Designing a minibinder against a bacterial endonuclease

The starting design is a 94-residue helical minibinder, modelled with its first and third helices against an endonuclease from Bacteria candidate phyla.

Target sequence: MYYVYVIKSVGEDWYYVGLTNNVNKRLHQHNLAQSTSTKAHSPFKLIYSKSFTDRMSARDYEKFLKIHSNKEKLIKSLQIAEVAKW

Starting binder: SIAEAIERLANEFERALLREFRKGNDESLTENFLSEKLKEFIKKAKEIEKAEEKDMEAKFNFLEALKQLIFFALFIEWLKARKKKKKKKKKKQQ

Predicted structure:
Amino acid sequence: MYYVYVIKSVGEDWYYVGLTNNVNKRLHQHNLAQSTSTKAHSPFKLIYSKSFTDRMSARDYEKFLKIHSNKEKLIKSLQIAEVAKW
Amino acid sequence: SIAEAIERLANEFERALLREFRKGNDESLTENFLSEKLKEFIKKAKEIEKAEEKDMEAKFNFLEALKQLIFFALFIEWLKARKKKKKKKKKKQQ
């Protein structure tokens, strides 16, 4: 199982898109500042994950989400769901 | 639970869309095909919803799954566009 995930910095309006086979392990690595691409913005919370059975599809979805307009659309959708739940 | 059943259904529809894309028959993934698949999802999800009662949480989860599928359709369209661009670039280099 491969996962495309989005993490948000707790203290900033900053988001990171990644690909992993173990979301919990990867999140802990980000929160231990062990990732050079994200360490300046730690700590993080997981706001989204999506599973894929093959790595190629997960890789393509990661690329799609790294495009700013697509990432913003997803983030906006997640924020609306949180408000509507109340 | 209904929420889990509806989510599994949406994931199955997403996987079916990816399989169709991977067959290499770009003509089969038309706007009409995607529209008909969304209609099929709505019908099947409503059958699952009716089986358990009109729970407000189940309706919320149905709408979230529908938004998930619509967003995934954008991803499929992006894959189609990228594949077309790669074919055009390959022809230009030959």
């Amino acid at each position: 199982m491969y996962y495309v995930y989005v993490i948000k910095s707790v203290g900033e309006d900053w988001y990171y898109v990644g690909l992993t086979n173990n979301v919990n392990k990867r999140l802990h690595q980000h929160n231990l500042a062990q990732s050079t691409s994200t360490k300046a913005h730690s700590p993080f919370k997981l706001i989204y994950s999506k599973s894929f059975t093959d790595r190629m599809s997960a890789r393509d979805y990661e690329k799609f989400l790294k495009i700013h307009s697509n990432k913003e659309k997803l983030i906006k959708s997640l924020q609306i769901a949180e408000v509507a739940k109340w | 639970s209904i929420a889990e059943a509806i989510e599994r259904l949406a994931n199955e529809f997403e996987r079916a869309l990816l399989r169709e894309f991977r067959k290499g028959n770009d003509e089969s993934l038309t706007e009409n095909f995607l529209s008909e698949k969304l209609k099929e999802f709505i019908k099947k999800a409503k059958e699952i919803e009716k089986a358990e009662e009109k729970d407000m949480e189940a309706k919320f989860n149905f709408l979230e799954a529908l938004k998930q599928l619509i967003f995934f359709a954008l991803f499929i369209e992006w894959l189609k566009a990228r594949k077309k661009k790669k074919k055009k670039k390959k022809k230009k280099q030959q």

On the binder's first helix, E14 and R22 form salt bridges with target K50 and D54, while L18 rests on target F52. On its third, F71, F75 and W78 gather around target F64, R82 pairs with target D60, and F60 and E64 lie against target A81.

All structures and outcomes here come from computed predictions, and no affinity has been measured. Each trial mutates the baseline, meaning the best binder so far, which changes only when a variant beats it.

1. With a budget only for variants that improve binding, does W78Y/K88A qualify? It doesn't; predicted binding is flat. The smaller tyrosine keeps tryptophan's contacts with target F64 and I67 but loses target K63, while binder L74 settles against target F64. Position 88 has no lasting contact in either form.

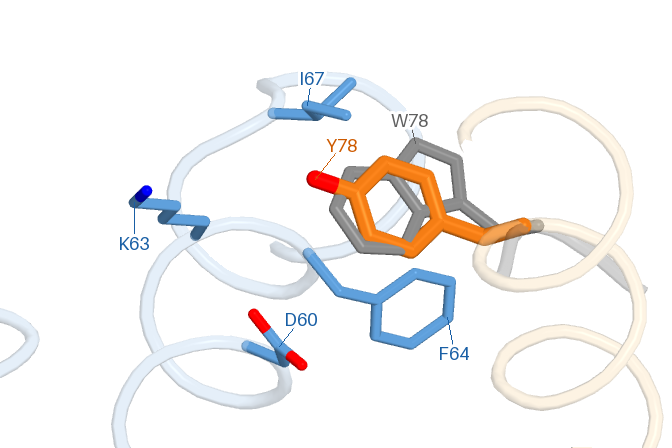
W78Y beside target D60, K63, F64 and I67, with the old side chain gray, the new one orange and target residues blue. These views use one predicted model apiece and draw its polar contacts as dashes; the text follows the consensus of the predictions, so the two can differ.

2. Is L74N/L79A likely to make the binder stickier toward the target? No, likely unchanged. Position 74 only grazes the target as leucine or asparagine. Alanine at 79 gives up leucine's contact with target D60, but binder W78 picks up that residue, which may compensate.

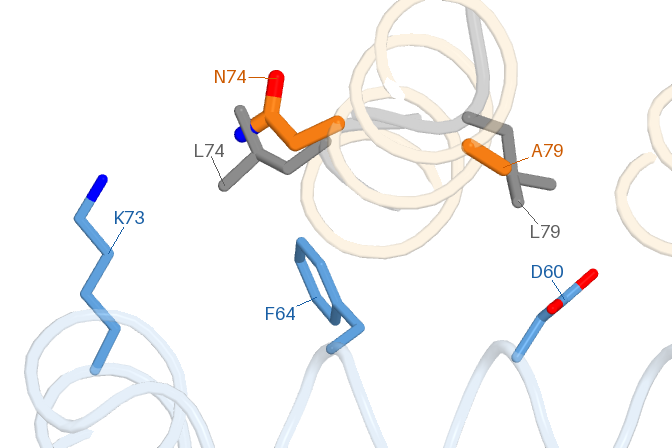
L74N/L79A with target D60, F64 and K73.

3. How does F75L/R82D affect the bound state? The modelled complex is strongly destabilised, and no reliable pose emerges. In the baseline, binder F75 sits against target D60, Y61 and F64, and binder R82 forms a salt bridge with that same aspartate. Losing the aromatic ring or facing acid with acid could each be responsible.

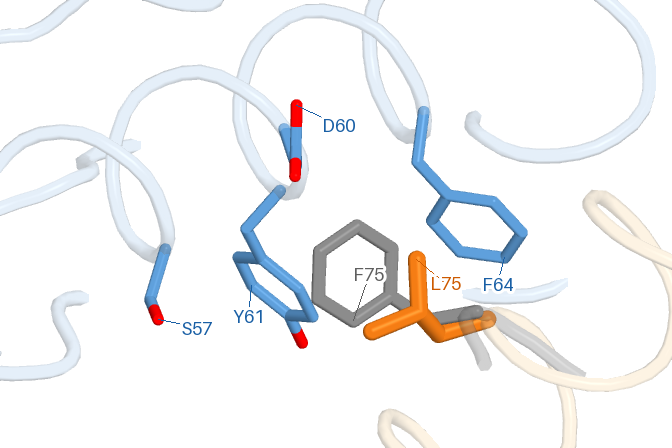
F75L near target S57, D60, Y61 and F64.

4. Does R15E/F71L make the cut for improved binding? It doesn't; computed binding stays level. Position 15 makes no sustained contact with either charge. Leucine at 71 keeps target F64, K73 and L74 but lets go of target Y61 and L65, while binder K67 and Q68 reach target S77. An aromatic ring seems optional here.

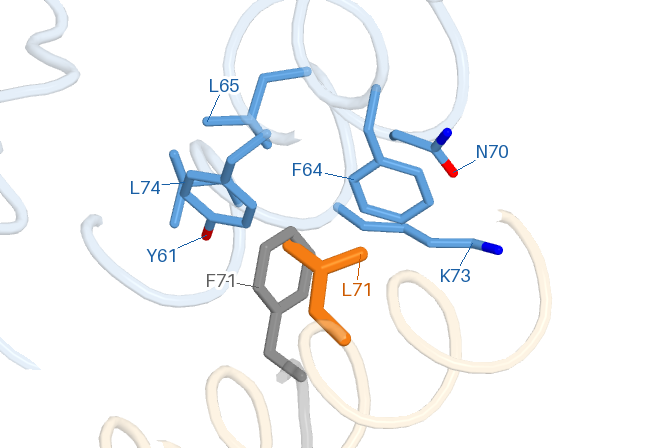
F71L among target Y61, F64, L65, N70, K73 and L74.

5. Should E64S/F71L give the binder a tighter hold? Yes, likely tighter, and it becomes the baseline. Glutamate at 64 only leans on target A81, whereas serine hydrogen-bonds to the backbone of target S77 and nestles against target I80 and A81. Binder L71 rests on target F64, N70, K73 and L74. Elsewhere, binder E57 and F60 gain target A84 and I80, and binder N11 hydrogen-bonds to target K50. Since F71L brings no gain alongside R15E, the small polar serine plausibly helps, though it is never tested alone.

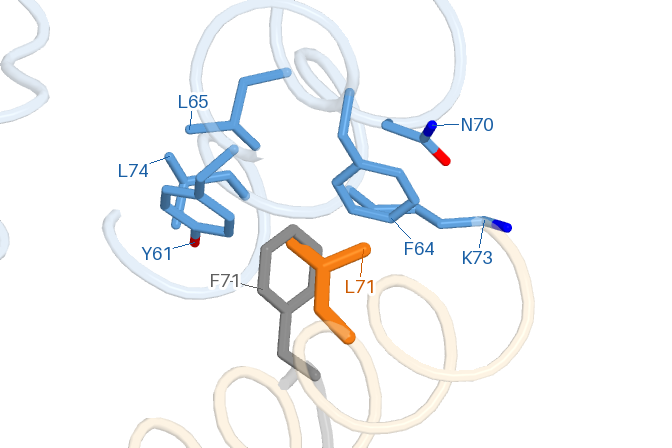
F71L with target Y61, F64, L65, N70, K73 and L74.

6. What is the impact of R22S/F75L on the bound state? It is predicted to be greatly destabilised, with no trustworthy placement of the binder. Serine is uncharged and probably too short to replace arginine's salt bridge with target D54 and hydrogen bond to target S57. Leucine again removes the ring beside target Y61 and F64, so two likely anchors go at once.

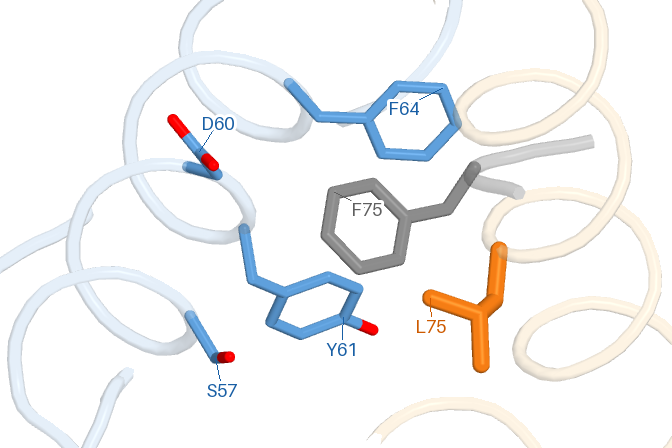
F75L laid onto the earlier design's pose, with target S57, D60, Y61 and F64.

7. If only better binders are worth making, does L18R/R22Y qualify? It doesn't; predicted binding goes down. Arginine at 18 still lies on target F52, but tyrosine at 22 merely brushes target S57 and D60, without the salt bridge to target D54 or the hydrogen bond. Binder N11 and F72 also lose their respective contacts with target K50 and F52. The missing charge pair is a reasonable suspect, although L18R may contribute.

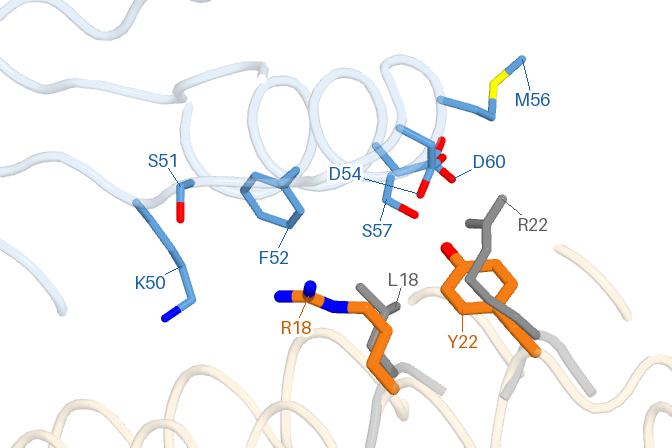
L18R/R22Y with target K50, F52, D54, S57 and D60.

8. Is A10K/L74G likely to make the binder stickier? Yes, likely stickier, and both mutations join the baseline. Position 10 stays clear of the target, and position 74 goes from skimming target F64 and K73 to skimming only F64. Binder E14 now packs against its salt-bridge partner, target K50, while binder N11 loses its hydrogen bond there and binder F72 leaves target F52. These contacts do not readily explain the gain.

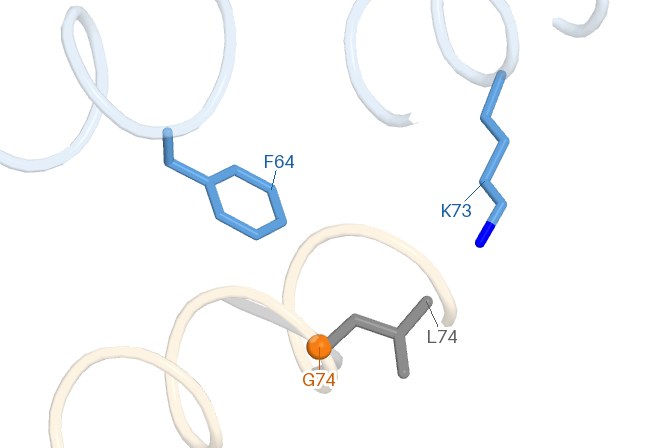
L74G beside target F64 and K73.

9. How would you characterise the effect of E57M/S64N on the bound state? It is essentially unaltered in the model. Methionine at 57 drops glutamate's contact with target A84 and hardly reaches target I80. Asparagine at 64 keeps the backbone hydrogen bond to target S77, but packs there in place of target I80 and A81. Binder K67 and Q68 also engage target S77, so contacts appear to be traded evenly.

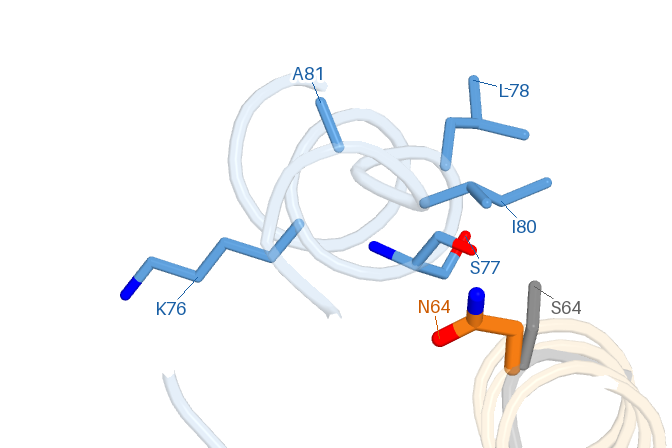
S64N near target K76, S77, L78, I80 and A81.

10. On a budget reserved for improvements, does R22K/N61A qualify? It qualifies; predicted binding goes up, and this is the new baseline. Lysine preserves arginine's salt bridge with target D54 and hydrogen bond to target S57. Alanine at 61 sheds a faint contact with target A81 and A84, while binder K67 gains target S77 and binder L63 loses target I80. The retained positive charge suits the aspartate, but the source of the gain is unclear.

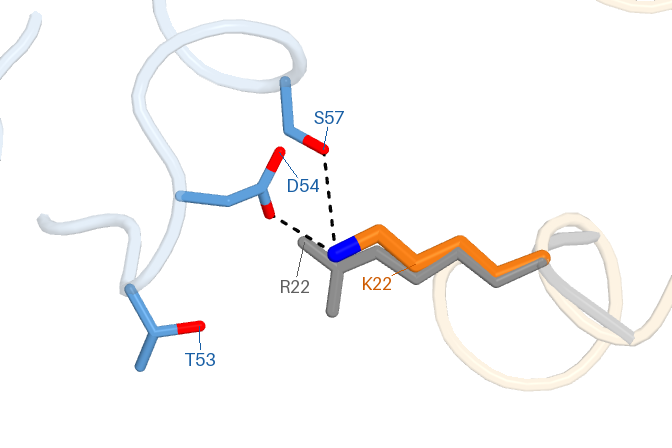
R22K with target T53, D54 and S57.

11. Would F60R/W78Y make the binder cling more tightly? No, its hold is likely unchanged. Phenylalanine at 60 covers target I80, V83 and A84, whereas arginine only grazes I80. Tyrosine at 78 keeps target F64 but gives up target D60, K63 and I67. Binder L63 regains target I80, yet the contacts leave it unclear why so much lost packing costs so little.

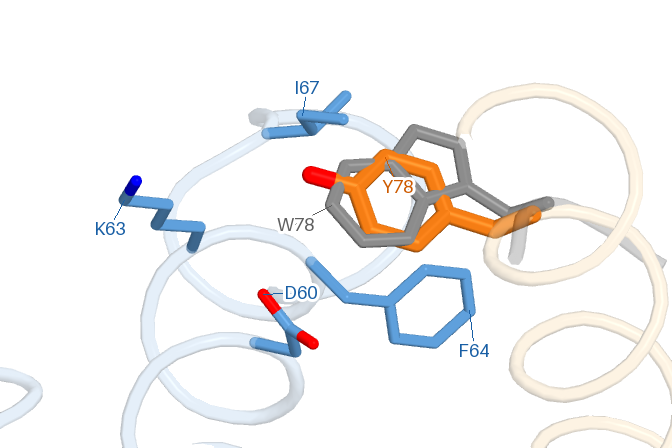
W78Y beside target D60, K63, F64 and I67.

12. What does F60R/R82K do to the bound state? Its computed stability is about the same. Arginine at 60 packs against target I80, presumably through its hydrocarbon stem, but leaves target V83 and A84. Lysine at 82 keeps the salt bridge with target D60 and, like arginine, sits near the positive target K63. Either basic residue seems workable at 82.

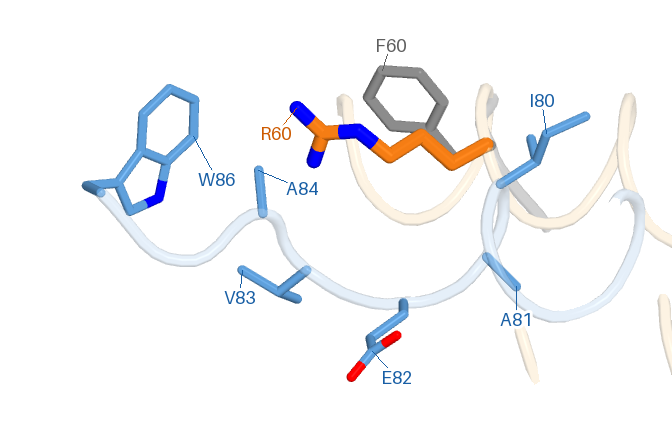
F60R with target I80, A81, V83 and A84.

13. Does L71K/R82K earn a place among variants that improve binding? It doesn't; predicted binding falls sharply, and no dependable pose is found. Because R82K is tolerated in trial 12, suspicion falls on L71K. It puts a charge where leucine packs against target F64 and L74, close to target K73, so the cost of burying lysine and repulsion are both plausible causes.

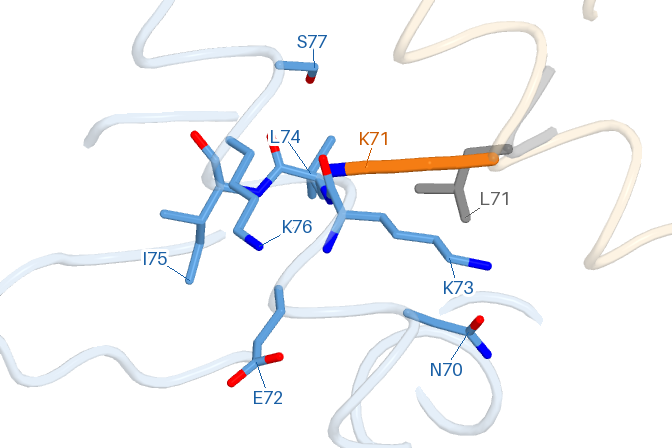
L71K laid onto the earlier design's pose, with target N70, K73, L74 and S77.

14. Is N11D/G74F likely to make the binder stickier? No, likely far less sticky, and the binder adopts a different pose. Aspartate at 11 loses asparagine's slight touch on target K50. Where glycine only skims target F64, phenylalanine presses against target L65, N70, K73 and L74. The rigid ring may not fit the earlier arrangement, even though leucine can occupy this position, but N11D cannot be excluded.

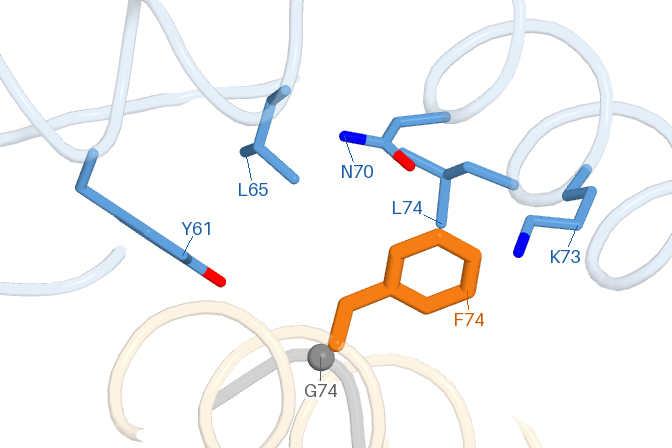
G74F with the old binder laid onto the new pose, near target Y61, L65, N70, K73 and L74.

15. How does the bound state respond to F60V/F75T? The modelled complex is severely destabilised, leaving no credible pose. Valine shrinks the side chain covering target I80, V83 and A84, and threonine puts a small polar group where a ring meets target Y61 and F64. Since position 60 tolerates arginine, F75T is the likelier cause.

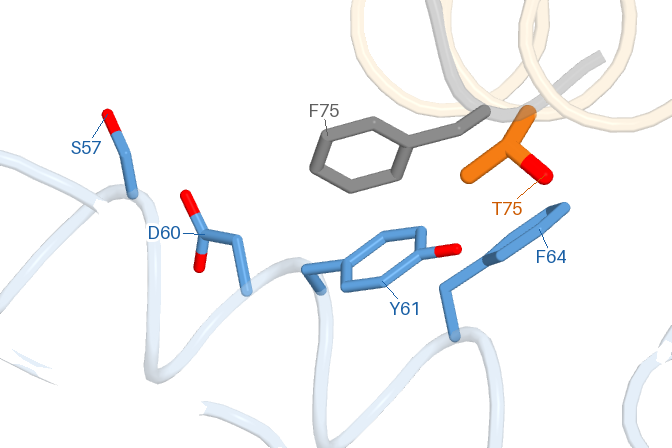
F75T laid onto the earlier design's pose, with target S57, D60, Y61 and F64.

16. With funds only for stronger binders, does E14D/F75L qualify? It doesn't; predicted binding drops steeply, and the binder cannot be placed with confidence. Aspartate keeps the charge at 14 but has less reach toward target K50. Every variant lacking binder F75 loses a reliable pose, whatever its other mutation, which suggests that packing against target Y61 and F64 needs more than leucine offers.

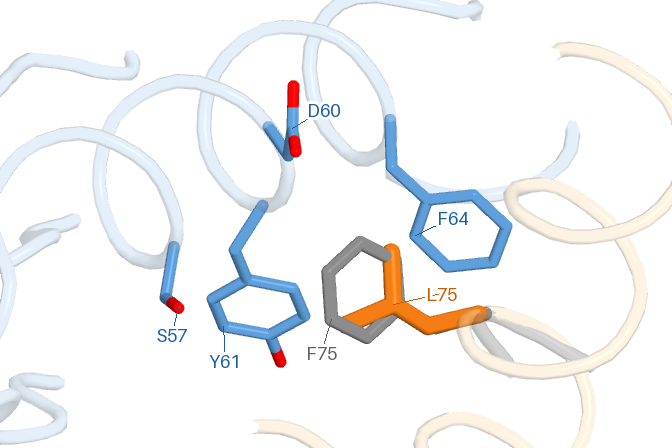
F75L beside target S57, D60, Y61 and F64.

17. Should S35A/F60R tighten the binder's grip? No, it is likely unchanged. Position 35, on the second helix, has no lasting contact before or after. Arginine at 60 keeps target I80 and V83 and loses target A84, again suggesting that a long side chain can stand in for the ring.

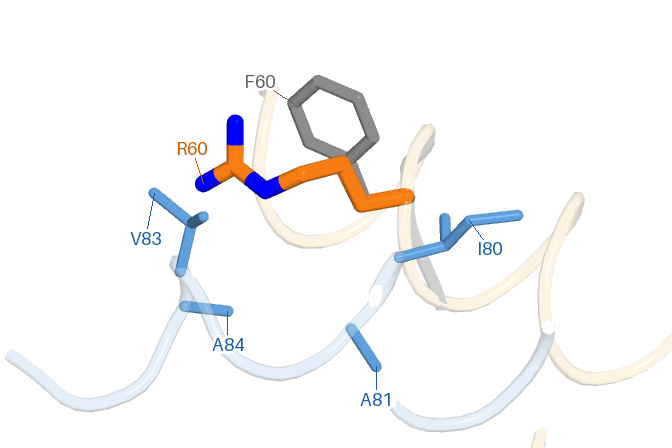
F60R near target I80, A81, V83 and A84.

18. How would you characterise the impact of L79V/R82K on the bound state? It is predicted to be destabilised. Valine still touches target D60, and lysine keeps the salt bridge to it, so the contacts do not explain the decline. R82K is tolerated in trial 12 and L79A in trial 2, so valine's branched shape, which suits helices poorly, is one possible cause.

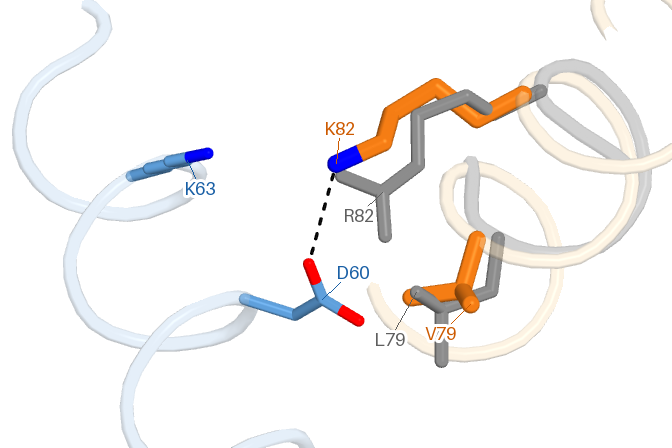
L79V/R82K with target D60 and K63.

The best design overall comes from trial 10 and carries A10K/R22K/N61A/E64S/F71L/L74G. It has a confidently modelled interface and is predicted to bind far better than the start.

Final binder: SIAEAIERLKNEFERALLREFKKGNDESLTENFLSEKLKEFIKKAKEIEKAEEKDMEAKFAFLSALKQLILFAGFIEWLKARKKKKKKKKKKQQ

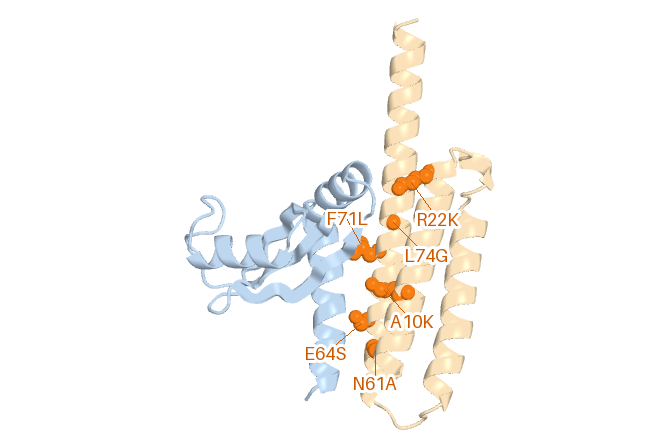
The whole final complex, with the target pale blue, the binder pale orange and side chains that differ from the start as orange spheres.

The predictions favor a hydrophobic centre on the binder's third helix: phenylalanine at 75 against target Y61 and F64, leucine or phenylalanine at 71 against target F64 and L74, and tryptophan or tyrosine at 78. Around it, they favor lysine or arginine at 22 and 82, facing target D54 and D60, and a small hydrogen-bond donor at 64 for the backbone of target S77. The best design also keeps E14 paired with target K50 and L18 on target F52, while position 60 accepts phenylalanine or arginine beside target I80.

Since mutations come in pairs, individual blame remains an inference. Still, the predictions argue against replacing binder F75, putting lysine at 71, removing the positive charge at 22 or 82, or placing a bulky ring at 74 or valine at 79.